Student: The target is a HIRAN domain-containing protein from Thiomicrospira sp. WB1: MWPFARTHRPNRQVFPVRGTVFYQAQRAWEAGWLPPEVPLLLIREPTNAYDPHAVQVWLLRPRVLLGYVPRELAPVVGWQLRHHQIQTCQLDHTLGLTRPGLRCRLQTNDSWQTTWVRRFWSFYQAWSKWRHPIRCRDRQPH

The starting design is an 80-residue minibinder: QMSPEEFLEEMKQGFRESDDPNAREMARQMDKRSDDELVARMRRAAAVKSREEAEAELAADGNPKLNQLFEMALFPRFDQ

The predicted pose of the binder on its target:
Amino acid sequence: MWPFARTHRPNRQVFPVRGTVFYQAQRAWEAGWLPPEVPLLLIREPTNAYDPHAVQVWLLRPRVLLGYVPRELAPVVGWQLRHHQIQTCQLDHTLGLTRPGLRCRLQTNDSWQTTWVRRFWSFYQAWSKWRHPIRCRDRQPH
Amino acid sequence: QMSPEEFLEEMKQGFRESDDPNAREMARQMDKRSDDELVARMRRAAAVKSREEAEAELAADGNPKLNQLFEMALFPRFDQ
Repeated sequence: MWPFARTHRPNRQVFPVRGTVFYQAQRAWEAGWLPPEVPLLLIREPTNAYDPHAVQVWLLRPRVLLGYVPRELAPVVGWQLRHHQIQTCQLDHTLGLTRPGLRCRLQTNDSWQTTWVRRFWSFYQAWSKWRHPIRCRDRQPH
Repeated sequence: QMSPEEFLEEMKQGFRESDDPNAREMARQMDKRSDDELVARMRRAAAVKSREEAEAELAADGNPKLNQLFEMALFPRFDQ
């Protein structure tokens, strides 16, 4: 059965929070604010100069920035946010002794459009390695 | 590794088999274009780096249904 065969699909994903060393994750960890299941908040950052798909990961209470959704997942997570597909967003678990590795858990209700966005960006990222040889041939004047 | 043409055919077939009539209509709209046109459209969509470029790319094709397909990939990056 193709992933497009169903109109809406429950989905669950766990991903590492990126860039935690640059934000408030260490502070939140040391303060004891990061038990399993603690609610997290996702906020799109379309003005991000490095990645317009960027999605921030915040601890909800207190409101502190922990890091970012991984770059490869951000286009899909941003789509899910904009289309109200996120059912829960929680800390799944932490790793490490002195620096916290944070794992975020999303539960979502995906649509066929979600599958398209996921597949397009997955393909494009893999495909871009060979884009230049085709592009060079296409641009040669006769 | 999968070619852009193989990717598009796989997506069209998935759309054709969907229980959502909007997905099936998307496959019919894709079939109105050659593979070369769709591949070229994919390349331009993926290469867009600004809101202005995204708007120009959507305007250039003129097919409202196909525009929706590529808008899903383009505008998450540029929404205000």

How does it sit?

Tutor: Every structure and outcome here is computed, not measured. Binder helix 1 lays Phe7, Met11 and Phe15 along a target helix bearing Trp112, Trp116, Phe120 and Phe123. Binder helices 3 and 5 also meet this aromatic surface.

Student: Binder Ala46, in helix 3, touches target Tyr124, while Gly14 in helix 1 grazes target Trp2 and Phe4. Should I worry about Gly14Glu/Ala46Phe?

Tutor: Yes, binding is predicted to worsen. The binder sits differently, and neither new residue holds a contact.

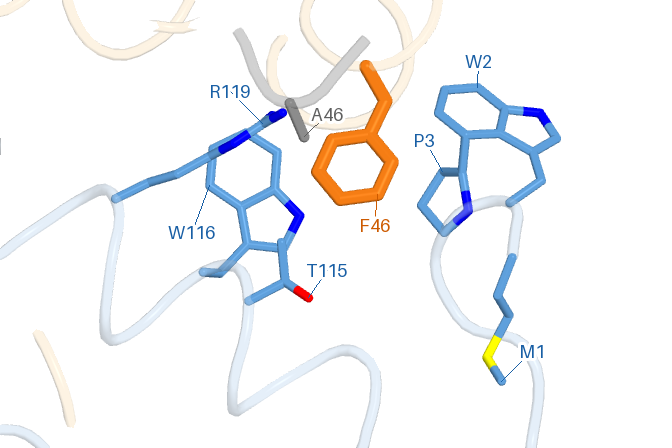
Ala46Phe near target Trp2, Trp116 and Arg119, with the old binder overlaid on the new pose (old side chain gray, new orange, target blue). Dashes in these pictures mark polar contacts in a single prediction; the text follows the consensus of the predictions, so the two can differ.

Student: Does Ala46Phe alone, beside target Tyr124, compromise recognition?

Tutor: Yes, predicted recognition suffers badly, and no reliable pose emerges. The ring may lack room in this arrangement.

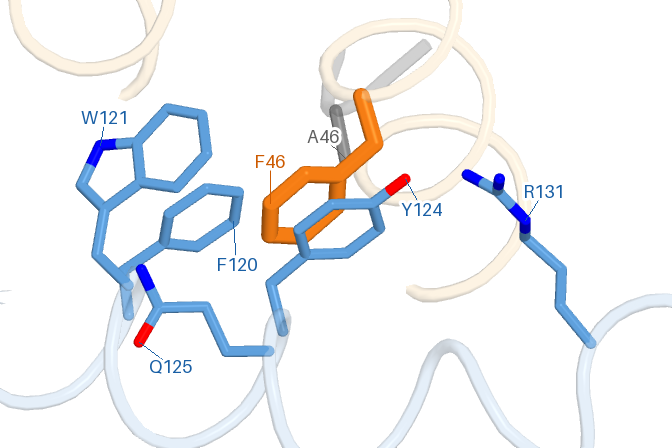
Ala46Phe overlaid on the earlier pose, near target Phe120, Trp121 and Tyr124.

Student: Binder Pro4 touches target Phe123 and Trp127. In helix 5, Leu69 and Met72 meet target Trp116, and Met72 also reaches Trp79 and Gln113. Does Pro4Trp/Leu69Trp/Met72Gln bind more tightly or loosely?

Tutor: Far more loosely, by prediction, with no dependable pose. Added bulk or lost hydrophobic packing could be responsible.

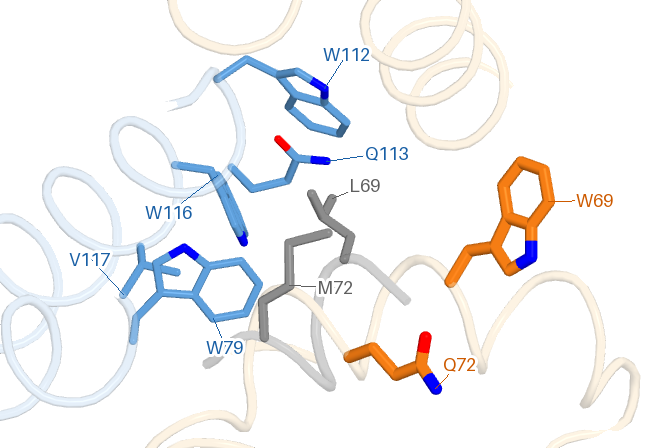
Met72Gln and Leu69Trp overlaid on the earlier pose, near target Trp79 and Trp116.

Student: Binder Arg43 leans on target Trp127, Ala47 has no steady partner, and Met72 lies against target Trp79 and Trp116. Where does Arg43Ile/Ala47Tyr/Met72Ile stand?

Tutor: Far behind the running best in predicted binding, with its placement uncertain. Branched isoleucine may fit worse than flexible methionine, but that replacement isn't isolated.

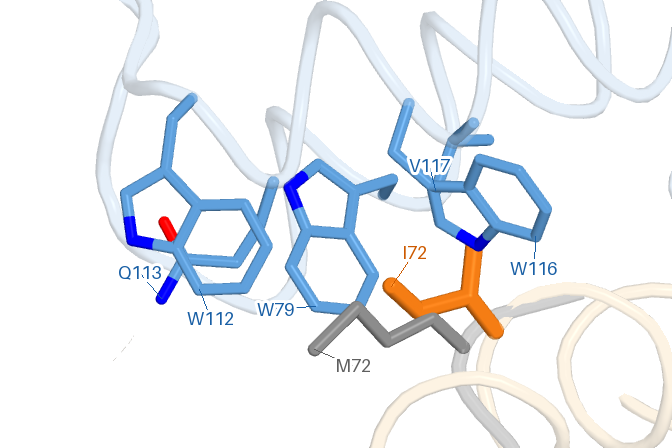
Met72Ile overlaid on the earlier pose, near target Trp79, Gln113 and Trp116.

Student: Binder Met11 contacts target Trp2, Phe4, Trp116 and Arg119. Pro76 meets target Arg82, and Gln80 brushes target Arg44. Could Met11Phe/Pro76Leu/Gln80Lys wreck binding?

Tutor: Yes, binding is predicted to worsen greatly. Without a trustworthy pose, contacts cannot explain why.

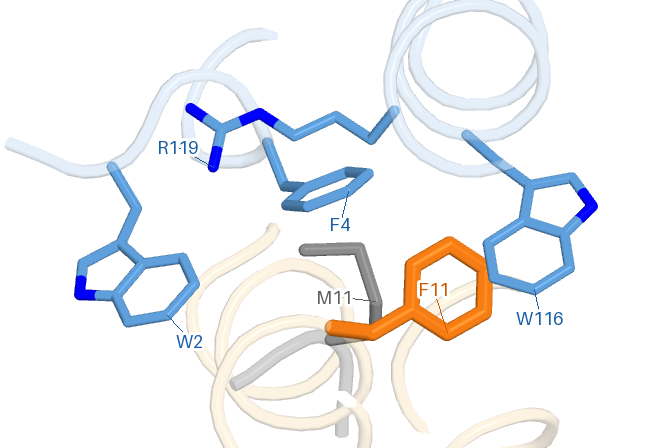
Met11Phe overlaid on the earlier pose, near target Trp2, Phe4, Trp116 and Arg119.

Student: Asp79, in the binder's tail, forms a salt bridge with target Arg82. Does Asp79Gly compromise recognition?

Tutor: Yes, modelled recognition declines, and the pose becomes uncertain. This arrangement may depend on that charge pair.

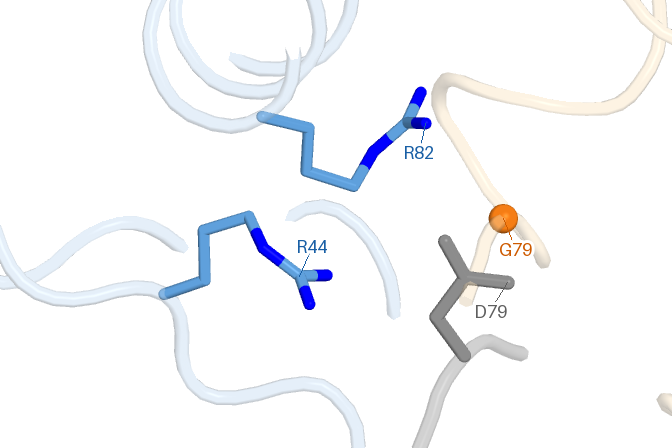
Asp79Gly overlaid on the earlier pose, near target Arg44 and Arg82.

Student: Binder Ala46 touches target Tyr124, Ala47 lacks a partner, and Pro76 in helix 5 touches target Arg82. Is Ala46Phe/Ala47Ser/Pro76Val tighter or looser?

Tutor: Tighter, by prediction, so it becomes the running best. In a shifted pose, Phe46 nestles among target Phe120, Phe123, Tyr124 and Trp127. Val76 meets target Phe120, Trp121 and Tyr124, and its backbone hydrogen-bonds to His53. Ser47 makes no steady contact. Since Phe46 alone does harm, the ring probably needs the accompanying shift to fit.

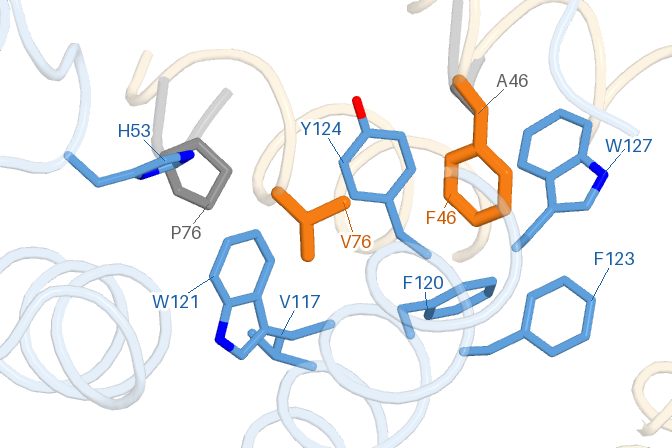
Pro76Val and Ala46Phe near target His53, Phe120 and Tyr124, with the old binder overlaid on the new pose.

Student: Binder loop residues Met2 and Asp20 touch target Phe123 and Trp112, respectively. Where does Met2Arg/Asp20His stand?

Tutor: Behind the running best in predicted binding. Both contacts persist and His20 adds target Thr7, but binder Glu10 loses its salt bridge to target Arg119. A more positive binder may suit this arginine-rich target poorly.

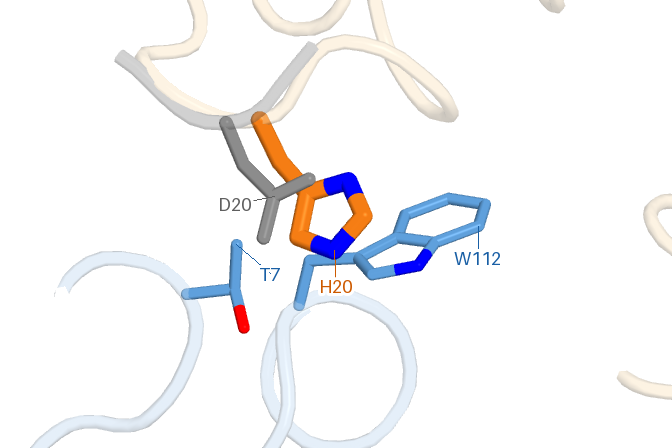
Asp20His beside target Thr7 and Trp112.

Student: Binder Asp79 now forms a salt bridge with target Arg44 and touches Pro46. Should I worry about Asp79Gly here?

Tutor: No, it should enhance predicted binding, and it carries forward. The Gly79 backbone hydrogen-bonds to target Arg44, and binder Phe75 gains target Arg82. Glycine's flexibility may help the tail settle in the shifted pose, though the same replacement hurts the starting design.

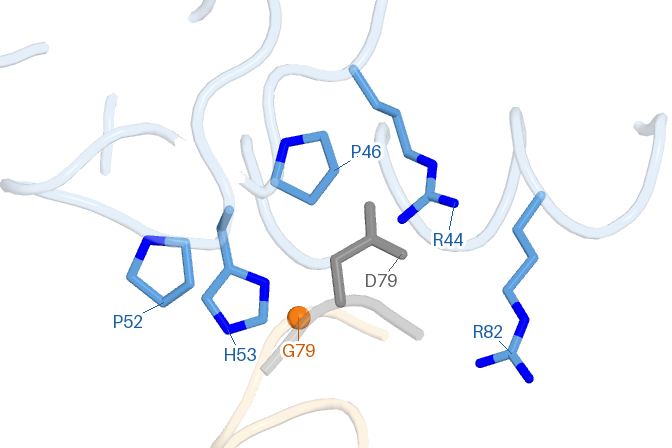
Asp79Gly near target Arg44, Pro46 and Arg82.

Student: Binder Met11 touches target Trp116 and Phe120, Asp20 meets target Thr7 and Trp112, and Val76 sits against target Phe120, Trp121 and Tyr124. Does Met11Trp/Asp20Thr/Val76Thr compromise recognition?

Tutor: Yes, severely in the prediction, leaving no credible pose. Tryptophan may crowd the interface, or threonine's hydroxyl may be poorly satisfied among the rings.

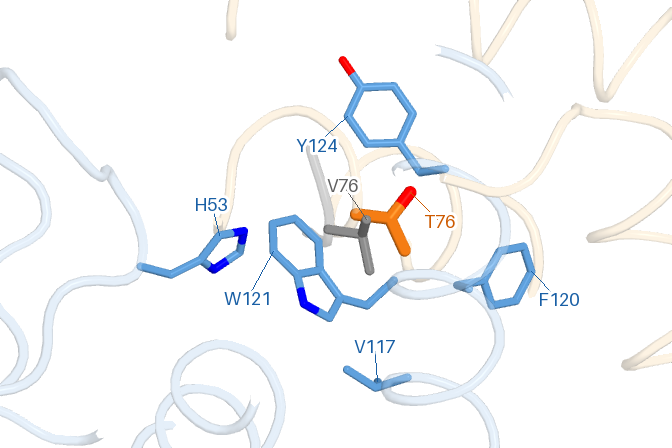
Val76Thr overlaid on the earlier pose, near target Phe120, Trp121 and Tyr124.

Student: Binder Leu69 rests on target Phe120. Does Leu69Ile bind more tightly or loosely?

Tutor: Neither; predicted binding is similar, so leucine stays. Isoleucine reaches the same ring, probably offering comparable hydrophobic surface.

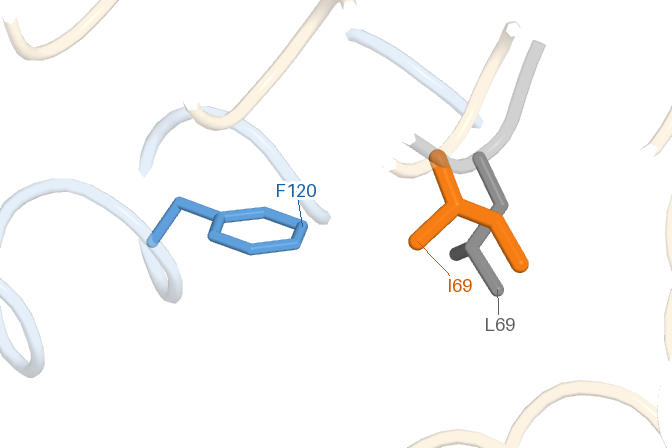
Leu69Ile beside target Phe120.

Student: Binder Ala23, in helix 2, touches target Trp112. Val76 occupies its aromatic patch, and Arg77 lies on target Tyr124. Where does Ala23Val/Val76Ile/Arg77Glu stand?

Tutor: Far behind the running best, as modelled. Val23 keeps its partner and Glu77 hydrogen-bonds to target Tyr124, but Ile76 misses target Phe120. Binder Asp20 and Asn22 also lose target Trp112. The larger side chains may disturb a close fit.

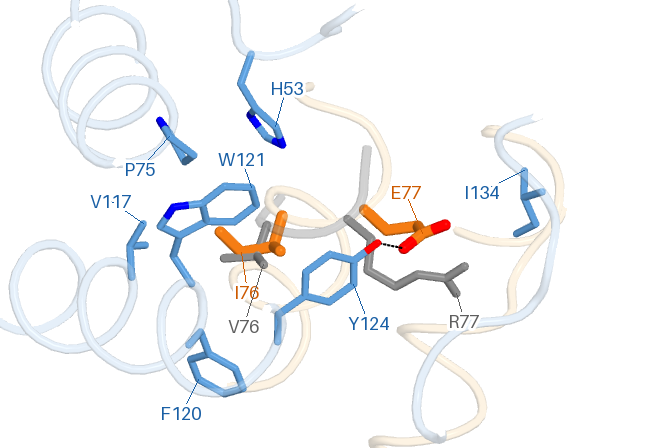
Val76Ile and Arg77Glu near target His53, Phe120, Trp121 and Tyr124.

Student: Binder Phe7 contacts target Trp116, Arg119, Phe120 and Phe123, and Asp20 meets target Thr7 and Trp112. Binder Phe75 sits among target His53, Pro75, Gly78, Trp79, Arg82 and Val117. Should Phe7His/Asp20Ser/Phe75Gln worry me?

Tutor: Yes, binding is expected to weaken sharply. The pose shifts, with His7 touching target Ser122 and Phe123, Ser20 keeping target Trp112, and Gln75 merely hydrogen-bonding to target Trp79. Polar replacements probably cannot reproduce the phenylalanines' broad packing.

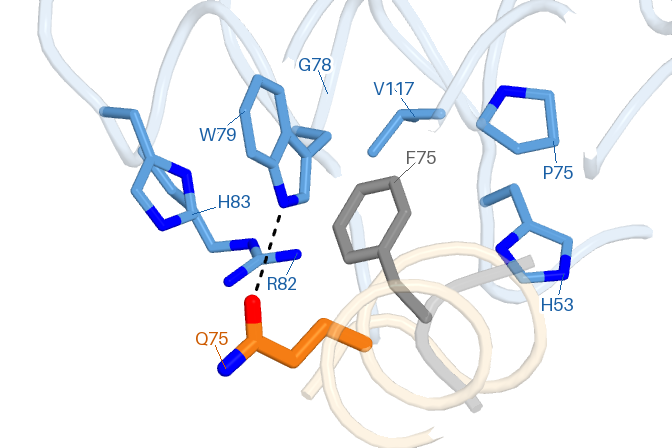
Phe75Gln near target His53, Trp79, Arg82 and Val117.

Student: The backbone of binder Gly79 bonds to target Arg44. Does Gly79Asn compromise recognition?

Tutor: Yes, computed recognition falls steeply. Asn79 instead touches target His53 and bonds to the Pro52 backbone. The pose shifts, and binder Leu69 and Met72 lose target Phe120, suggesting that the new tail contacts cost central packing.

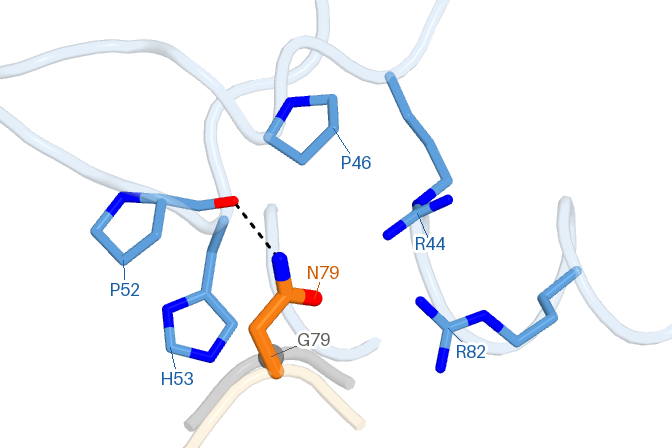
Gly79Asn near target Arg44, Pro52 and His53.

Student: Binder Asn22, in helix 2, touches target Trp2 and Trp112, while loop residue Val48 has no steady partner. Is Asn22Asp/Val48Ala tighter or looser?

Tutor: Tighter in the prediction, and both replacements carry forward. Asp22 hydrogen-bonds to target Trp112, while Ala48 remains unengaged. A carboxylate suits the indole NH, which may explain the gain, though neither replacement appears alone.

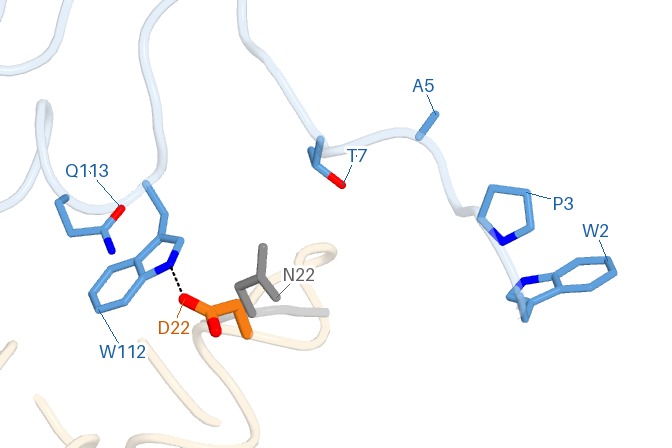
Asn22Asp near target Trp2 and Trp112.

Student: Binder Gln29, also in helix 2, makes no lasting target contact. Where does Gln29Ser stand?

Tutor: Level with the running best in predicted binding, so glutamine stays. Serine finds no partner either, which probably explains the indifference.

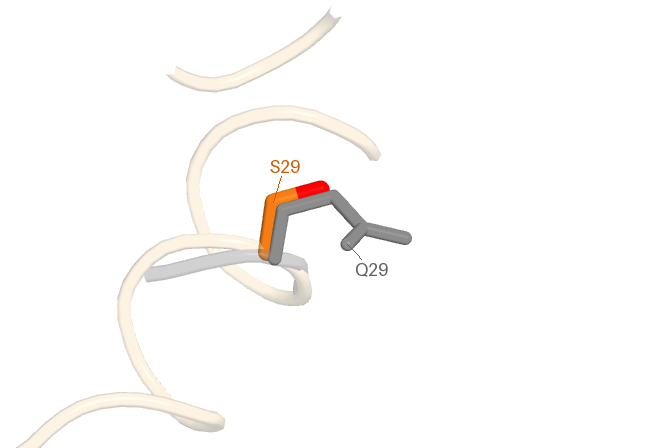
Gln29Ser, with no target residue close enough to draw.

Student: Binder Phe15 touches target Trp112 and Trp116, Arg43 skims target Trp127, and Val76 meets target Phe120, Trp121 and Tyr124. Could Phe15Tyr/Arg43Phe/Val76Leu wreck binding?

Tutor: Yes, a large loss is predicted. Tyr15 keeps both partners and Phe43 engages target Trp127 and Arg131, but Leu76 loses target Tyr124, and binder Asp22 loses its hydrogen bond. Leucine's shape may fit less well than valine's.

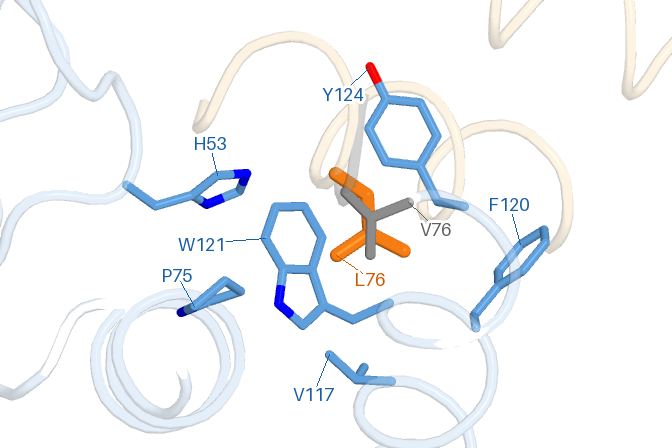
Val76Leu near target Phe120, Trp121 and Tyr124.

Student: Binder Met11 and Leu69 share target Phe120, while Met11 and Phe15 share target Trp116. Does Met11Ile/Phe15Tyr/Leu69Ala compromise recognition?

Tutor: Yes, predicted recognition is much poorer. Ile11 and Tyr15 retain their contacts, but Ala69 hardly reaches target Phe120, and binder Phe46 loses it. Alanine may be too small. Binder Asp22 again loses its bond, so the recurring Tyr15 is also suspect.

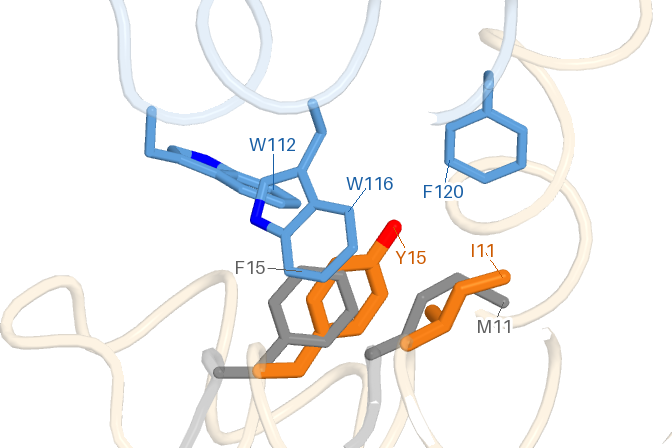
Phe15Tyr and Met11Ile near target Trp112, Trp116 and Phe120.

Student: Which design is best overall?

Tutor: The one carrying Asn22Asp/Ala46Phe/Ala47Ser/Val48Ala/Pro76Val/Asp79Gly, which has a confidently modelled interface and far better predicted binding than the start: QMSPEEFLEEMKQGFRESDDPDAREMARQMDKRSDDELVARMRRAFSAKSREEAEAELAADGNPKLNQLFEMALFVRFGQ

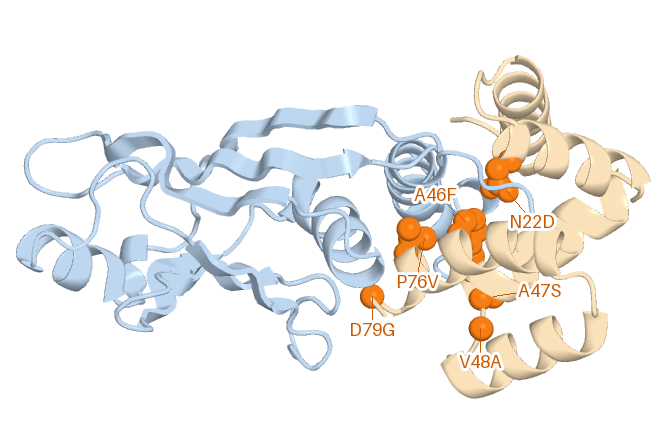
The final complex, with the target pale blue, the binder pale orange and changed side chains as orange spheres.

Student: What does this target want from a binder?

Tutor: The predictions favor closely fitted hydrophobic side chains along the target's aromatic helix. Binder Phe7, Met11, Phe46, Met72, Val76 and leucine or isoleucine at 69 surround target Phe120. Binder Phe15 covers target Trp112 and Trp116, and Phe75 fills the site beside target Trp79. At the edges, they favor binder Asp22 bonding to target Trp112 and, in this pose, Gly79 offering its backbone to target Arg44.

They disfavor asparagine at binder position 79 and Phe46 introduced alone. More tentatively, because those replacements come in groups, they argue against polar residues at 7, 72 and 75, rings at 11, tyrosine at 15, alanine at 69, and larger or more polar substitutes for Val76.